Changing a minibinder against the TOM1-like protein 6 VHS domain

The binder covers a mostly helical surface of the VHS domain of Arabidopsis thaliana TOM1-like protein 6, where nonpolar side chains lie among charged ones. A prediction model supplies every structure and binding outcome here; nothing is measured.

Target sequence: ATSDLLLGPDWTTNMEICDSVNSLHWQAKDVVKAVKKRLQHKSSRVQLLALTLLETLVKNCGDYLHHQVAEKNILGEMVKIVKKKADMQVRDKILVMVDSWQQAFGGPEGKYPQYYWAYDELRRSGVEFP

Starting binder, 76 residues: SEQIARLYRKYERNQRILQEELAAKQRRLAAGGLGDEEEREVKADIIILKFELSILPESYRKLFADLERKIAAAAN

Computed backbone of the complex, before any changes:
């Protein structure tokens, strides 16, 4: 009970992952593939962990990561999870992420429009963003 | 409380499962004999598992905090 629960997030590990992805473009493909597998897991806890990693990668990594997110259709998987009315924490996390991303990346005319397209699909389906 | 103790045991179980998955992937990589693509996939799995282990404590701190709020609210 006095162990790792007393520690904050491991910022060094987060930065190491992004540095690895940014420095080795071919690794972005494998990392995004692995994240997608974890997002498809039955366990909502595993899904939440995968979403947190994806959030970190999208925030801190460059063009190759974003292209792989689009190519692997991660946003489509996220939209599917929301529409299936999965676990409330998972759904809320996805909605916060998608809303933040569509704002951050310039919307439909920005460099990475896939984030706006996911936002727009959810909005048109009647989803209320937090 | 028993609810708090139960949540902590769930945390420990999930941590152990992730640690065992990580160790298995590390052993597979160390054993060698993987083709280039399989080696890259195992390395990516290791990166993911290390990250999941690094953030698992914070994810459970939030669950503990939520549980404590519920218990306090129910007492009032």
């Amino acid at each position: 009970a006095t162990s790792d629960l007393l520690l904050g997030p491991d910022w060094t590990t987060n930065m190491e992952i992004c540095d690895s992805v940014n420095s080795l473009h071919w690794q972005a493909k494998d990392v995004v593939k692995a994240v997608k597998k974890r997002l498809q897991h039955k366990s909502s806890r595993v899904q939440l962990l995968a979403l947190t990693l994806l959030e970190t990668l999208v925030k801190n990594c460059g063009d190759y990561l974003h292209h792989q997110v689009a190519e692997k259709n991660i946003l489509g998987e996220m939209v599917k999870i929301v529409k299936k009315k999965a676990d409330m924490q998972v759904r809320d996390k996805i909605l916060v992420m998608v809303d933040s991303w569509q704002q951050a990346f310039g919307g439909p005319e920005g460099k990475y429009p896939q984030y706006y397209w996911a936002y727009d699909e959810l909005r048109r389906s009647g989803v209320e963003f937090p | 409380s028993e609810q708090i103790a139960r949540l902590y045991r769930k945390y420990e179980r999930n941590q152990r499962i992730l640690q065992e998955e990580l160790a298995a992937k590390q052993r597979r990589l160390a054993a060698g004999g993987l083709g280039d693509e399989e080696e890259r996939e195992v390395k990516a799995d290791i990166i993911i598992l290390k990250f999941e282990l690094s953030i698992l404590p914070e994810s459970y701190r939030k669950l503990f905090a939520d549980l404590e709020r519920k218990i306090a609210a129910a007492a009032n």

The binder's second helix lays I47, I48, F51 and I55 across target I17, A34, L49, T52 and L53, while its first helix reaches target D4 and L5. Salt bridges link the binder to target D30, K33, K37 and R38. Every change is in the binder, and each variant is built on and compared with the baseline, the best design so far.

Problem: With S59Q, would you expect a stronger or weaker binder?

Solution: Probably weaker, by prediction. On the second helix, S59 only grazes target R45 and L49, whereas glutamine hydrogen-bonds to target T52. The pose shifts, however, and salt bridges to target D30, K37 and R38 are lost, which may outweigh the new contacts. The baseline stays.

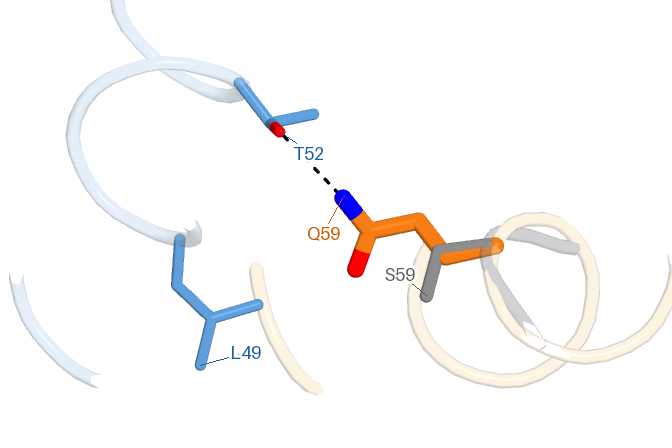
S59Q near target L49 and T52, with the old binder laid onto the new pose, the old side chain gray, the new one orange and target residues blue. Here and below, any dashes link polar atoms that lie close in one sampled model; the discussion ignores those that don't recur across predictions.

Problem: Does F51K + F64Q reduce predicted affinity?

Solution: No, it stays about the same. In the second helix, F51 rests against target N14, I17, T52 and L53, and F64 against target L5. Lysine only brushes target I17 and L53, and glutamine has no steady partner. The pose shifts, and new first-helix contacts with target S44 and R45 may compensate. Neither change is kept.

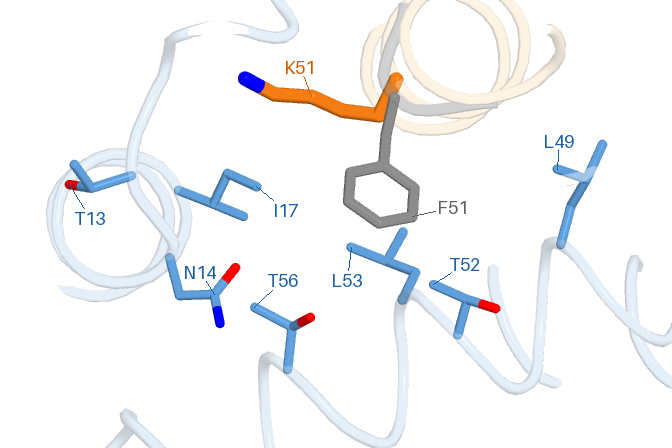
F51K among target N14, I17, T52 and L53.

Problem: Suppose I48D + R61Q were present. Would the modelled binder be poorer?

Solution: Yes, far poorer. In the baseline's second helix, I48 sits against target A34, R38 and L53, and R61 hydrogen-bonds to the backbone of target D4, L5 and L7. The variant cannot be placed reliably and is dropped. Burying a charge and losing backbone bonds are both plausible causes, which this pair cannot separate.

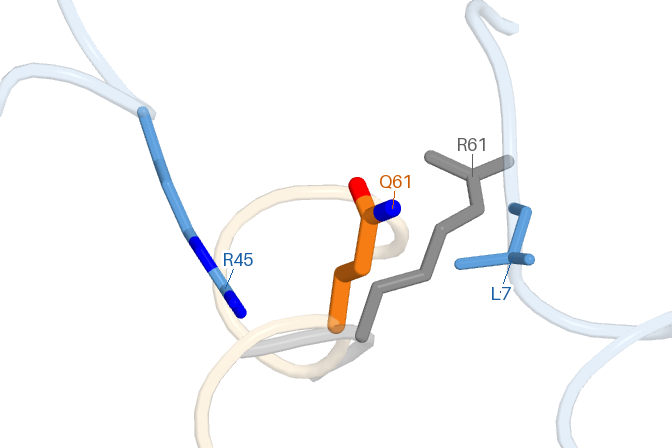
R61Q near target L7 and R45, with the old binder laid onto the new pose.

Problem: True or false: relative to the baseline, F51L would favor binding.

Solution: False; predicted binding is essentially unaffected. Leucine retains the ring's contacts with target I17 and L53, but not N14 and T52. The binder shifts and its first helix meets target R45 and L49, perhaps offsetting the losses. F51 stays.

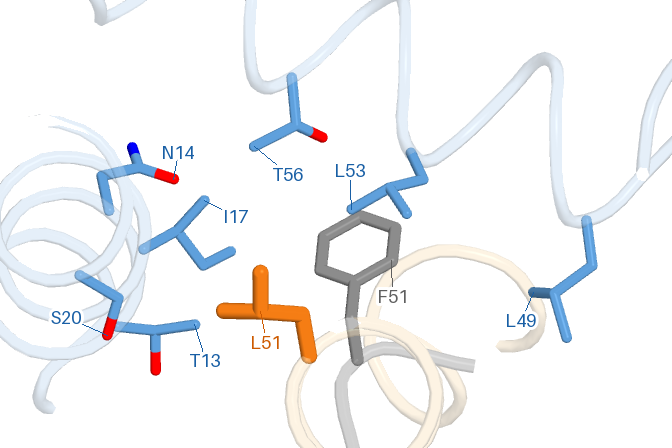
F51L beside target N14, I17 and L53.

Problem: What is your call on Y8W + I47L: keep, cut or indifferent?

Solution: Keep; predicted binding improves greatly, making this the baseline. On the first helix, tryptophan covers target A1 and L5, as tyrosine does. On the second, leucine keeps isoleucine's contact with target I17 and adds E16. A broader ring or a differently branched chain may fit more snugly, but neither change can take the credit alone.

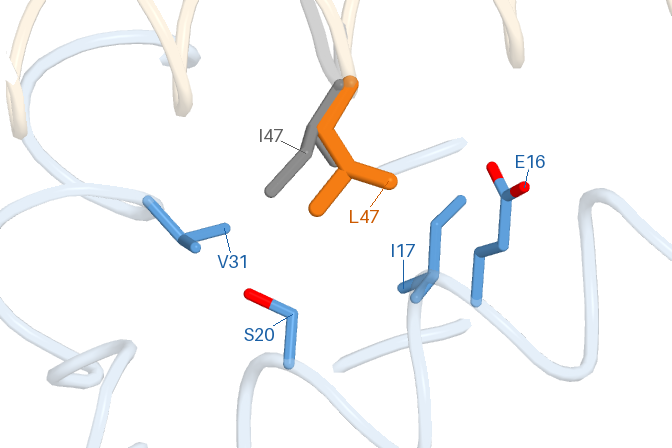
I47L near target E16, I17, S20 and V31.

Problem: What is the expected affinity change for L47R?

Solution: A large decrease, so leucine stays. Arginine leaves target E16 and I17 for W26, and binder F51 and I55 both lose target T52. A long, charged side chain seems ill suited to the nonpolar spot by target I17, even with a glutamate nearby.

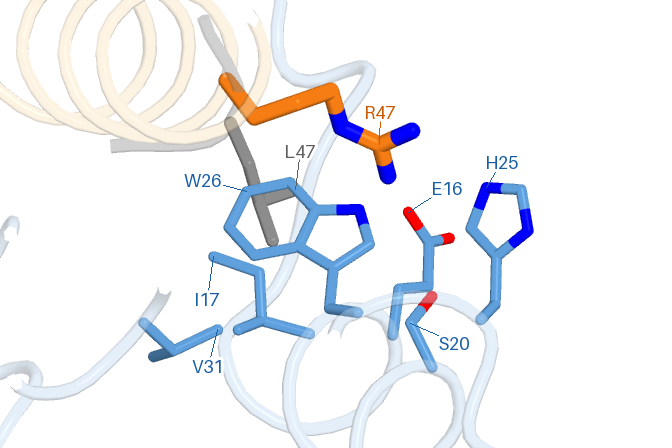
L47R with target E16, I17 and W26.

Problem: If I48V were made, would you call the result stronger or weaker?

Solution: Stronger, as computed, and it becomes the baseline. Isoleucine here touches target R38 and L53, while valine touches target A34 and L53. Being one carbon smaller but still nonpolar, valine may settle more easily into this space.

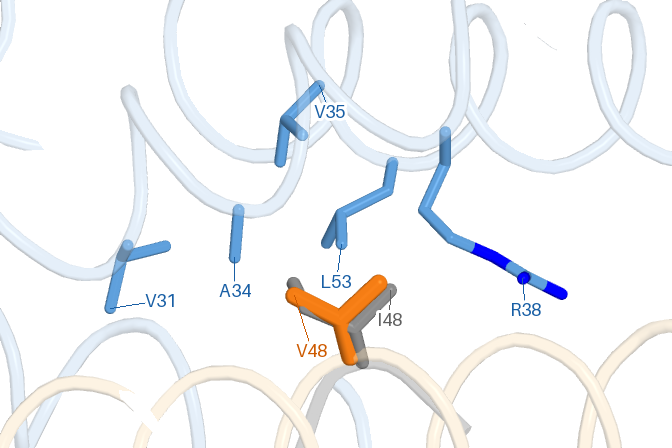
I48V among target A34, R38 and L53.

Problem: Does E58A + Y60Q reduce affinity for the target?

Solution: Yes, predicted affinity falls, and the pair is dropped. On the second helix, E58 has no steady partner, and alanine only skims target P9. Y60 lies against target R45, a contact glutamine loses, and binder F51 also slips off target T52. Losing the ring against arginine is a plausible cost, though neither change is tested alone.

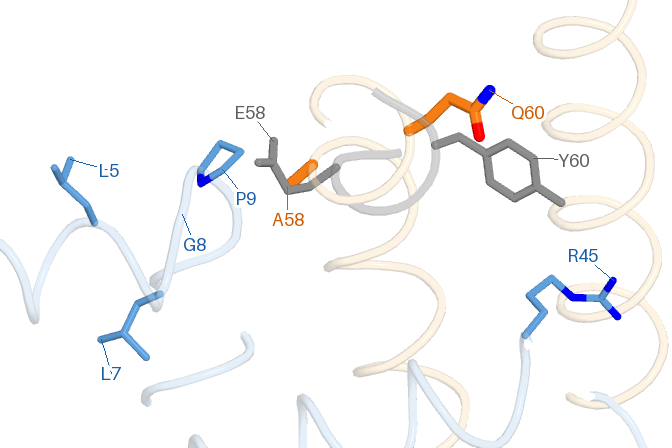
E58A + Y60Q near target P9 and R45.

Problem: Suppose the binder carried N14E + S54M. Would it bind more poorly?

Solution: No, it is predicted to be about as good as before. On the first helix, glutamate turns a faint touch on target R45 into a salt bridge. On the second, methionine trades serine's contact with target D10 for T12, T13 and E16. Like charges also approach target K37 and D30, possibly cancelling any gain. The baseline stands.

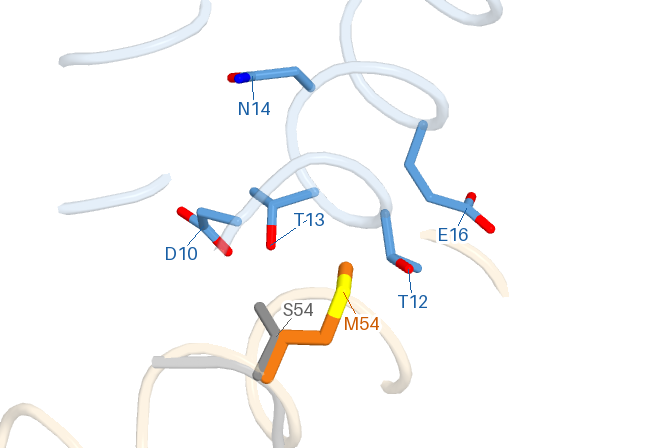
S54M beside target D10, T12, T13 and E16.

Problem: True or false: E58V would favor binding.

Solution: False; computed binding hardly moves. Valine reaches target P9, where glutamate makes no lasting contact. This small nonpolar contact with a loop apparently adds little, and it is not carried forward.

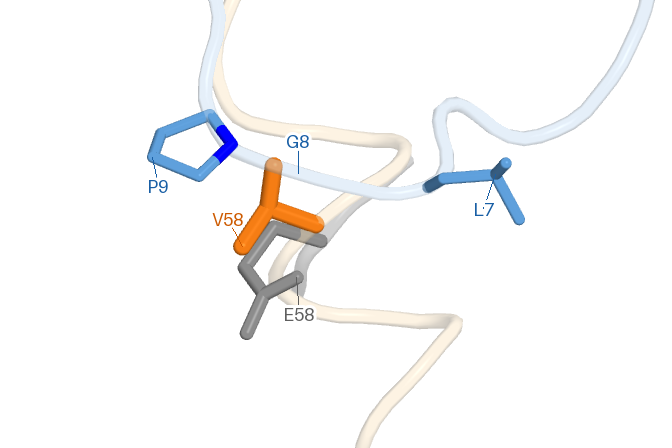
E58V near target L7, G8 and P9.

Problem: Make a call on S54A: keep, cut or indifferent?

Solution: Indifferent; predicted binding is flat, and serine stays. Alanine lacks the hydroxyl and leans on target T13 instead of D10. Together with the methionine variant, this suggests a tolerant position.

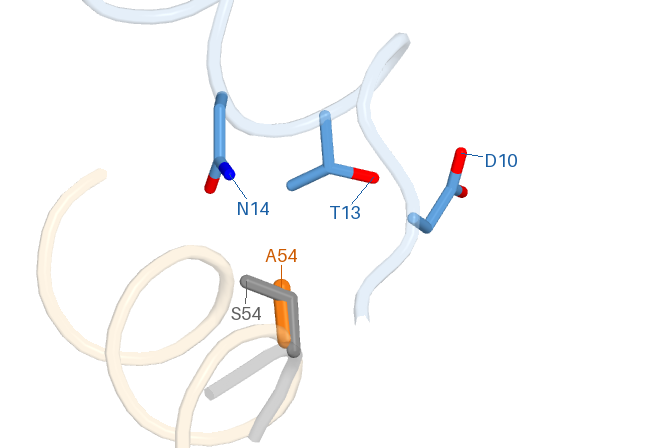
S54A with target D10, T13 and N14.

Problem: What affinity change is expected for I55T?

Solution: A slight increase, enough to make it the baseline. Isoleucine presses against target L49 and T52, whereas the smaller, more polar threonine scarcely reaches L49. The contacts do not explain the gain.

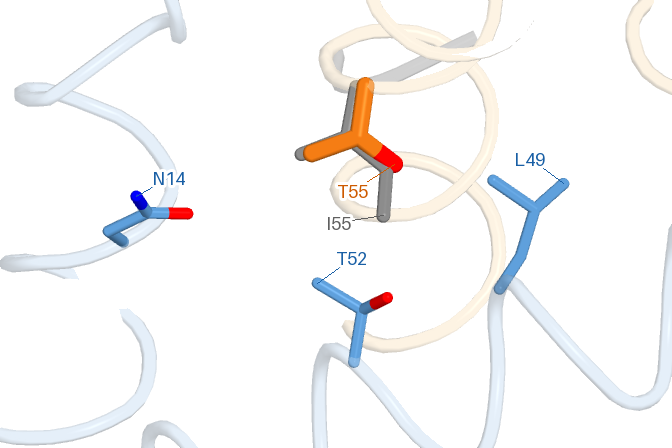
I55T near target N14, L49 and T52.

Problem: Would E21Y + K43N give a stronger or weaker binder?

Solution: Neither; the prediction is comparable to before. On the first helix, tyrosine replaces glutamate's salt bridge to target R38 with a glancing touch. Binder position 43, on the second helix, has no steady contact either way. The bridge appears dispensable, and the baseline is unchanged.

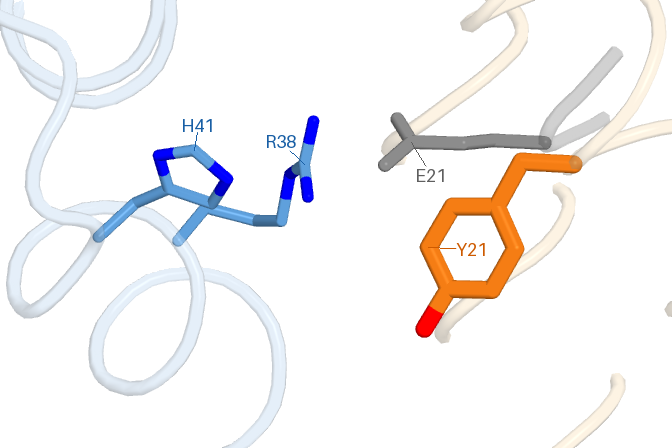
E21Y beside target R38 and H41.

Problem: Does E21Q reduce the binder's affinity?

Solution: No, modelled affinity stays about level. Neutral glutamine hydrogen-bonds to target R38 in place of the salt bridge, again suggesting that this binder position needs no charge. E21 stays.

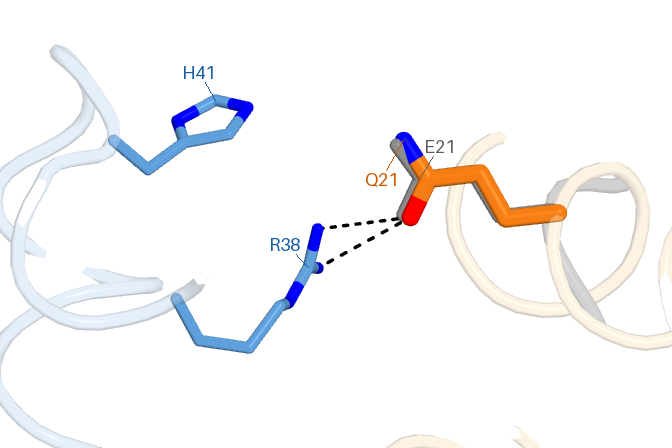
E21Q beside target R38 and H41.

Problem: Suppose E52Y were present. Would the binder become poorer?

Solution: Yes, far poorer by prediction, so the change is dropped. From the second helix, E52 lies along target L49 and R38 and forms a salt bridge with the latter. With tyrosine, no dependable pose emerges. The lost charge, the bulky ring or both may be responsible.

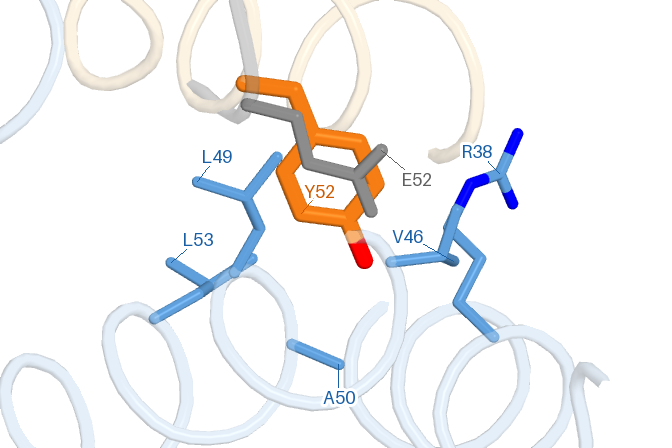
E52Y among target R38, V46, L49 and L53.

The best design carries Y8W + I47L + I48V + I55T. It is predicted to bind far better than the start, with a confidently modelled interface.

Final binder: SEQIARLWRKYERNQRILQEELAAKQRRLAAGGLGDEEEREVKADILVLKFELSTLPESYRKLFADLERKIAAAAN

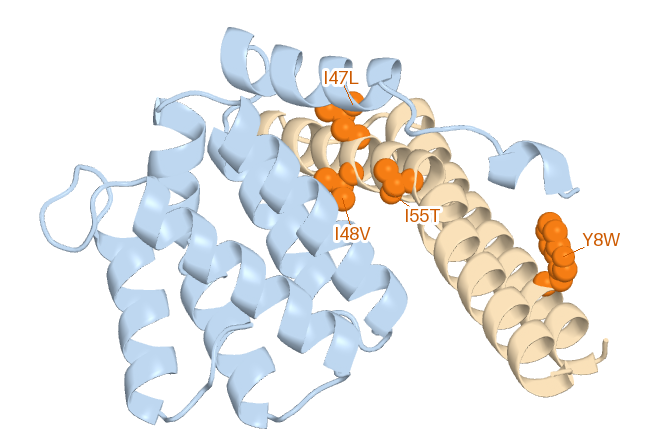
The final complex, with the target pale blue, the binder pale orange and side chains that differ from the start as orange spheres.

The predictions favor a binder whose second helix carries compact nonpolar side chains: valine at 48 against target A34 and L53, and leucine at 47. Leucine's gain is seen only together with tryptophan at 8, which covers target A1, T2 and L5, and leucine itself shows no steady contact in the final model. Glutamate at binder position 52, paired with target R38, appears central. Tyrosine at 60 against target R45 seems worth retaining, and threonine is slightly preferred at 55.

Binder positions 21, 54 and 58 look tolerant, as does 51, although the pose shifts when it changes. The predictions disfavor arginine at 47, tyrosine at 52, the pairs I48D + R61Q and E58A + Y60Q, and probably glutamine at 59. An added hydrogen bond or salt bridge is, by itself, no assurance of better predicted binding to this surface.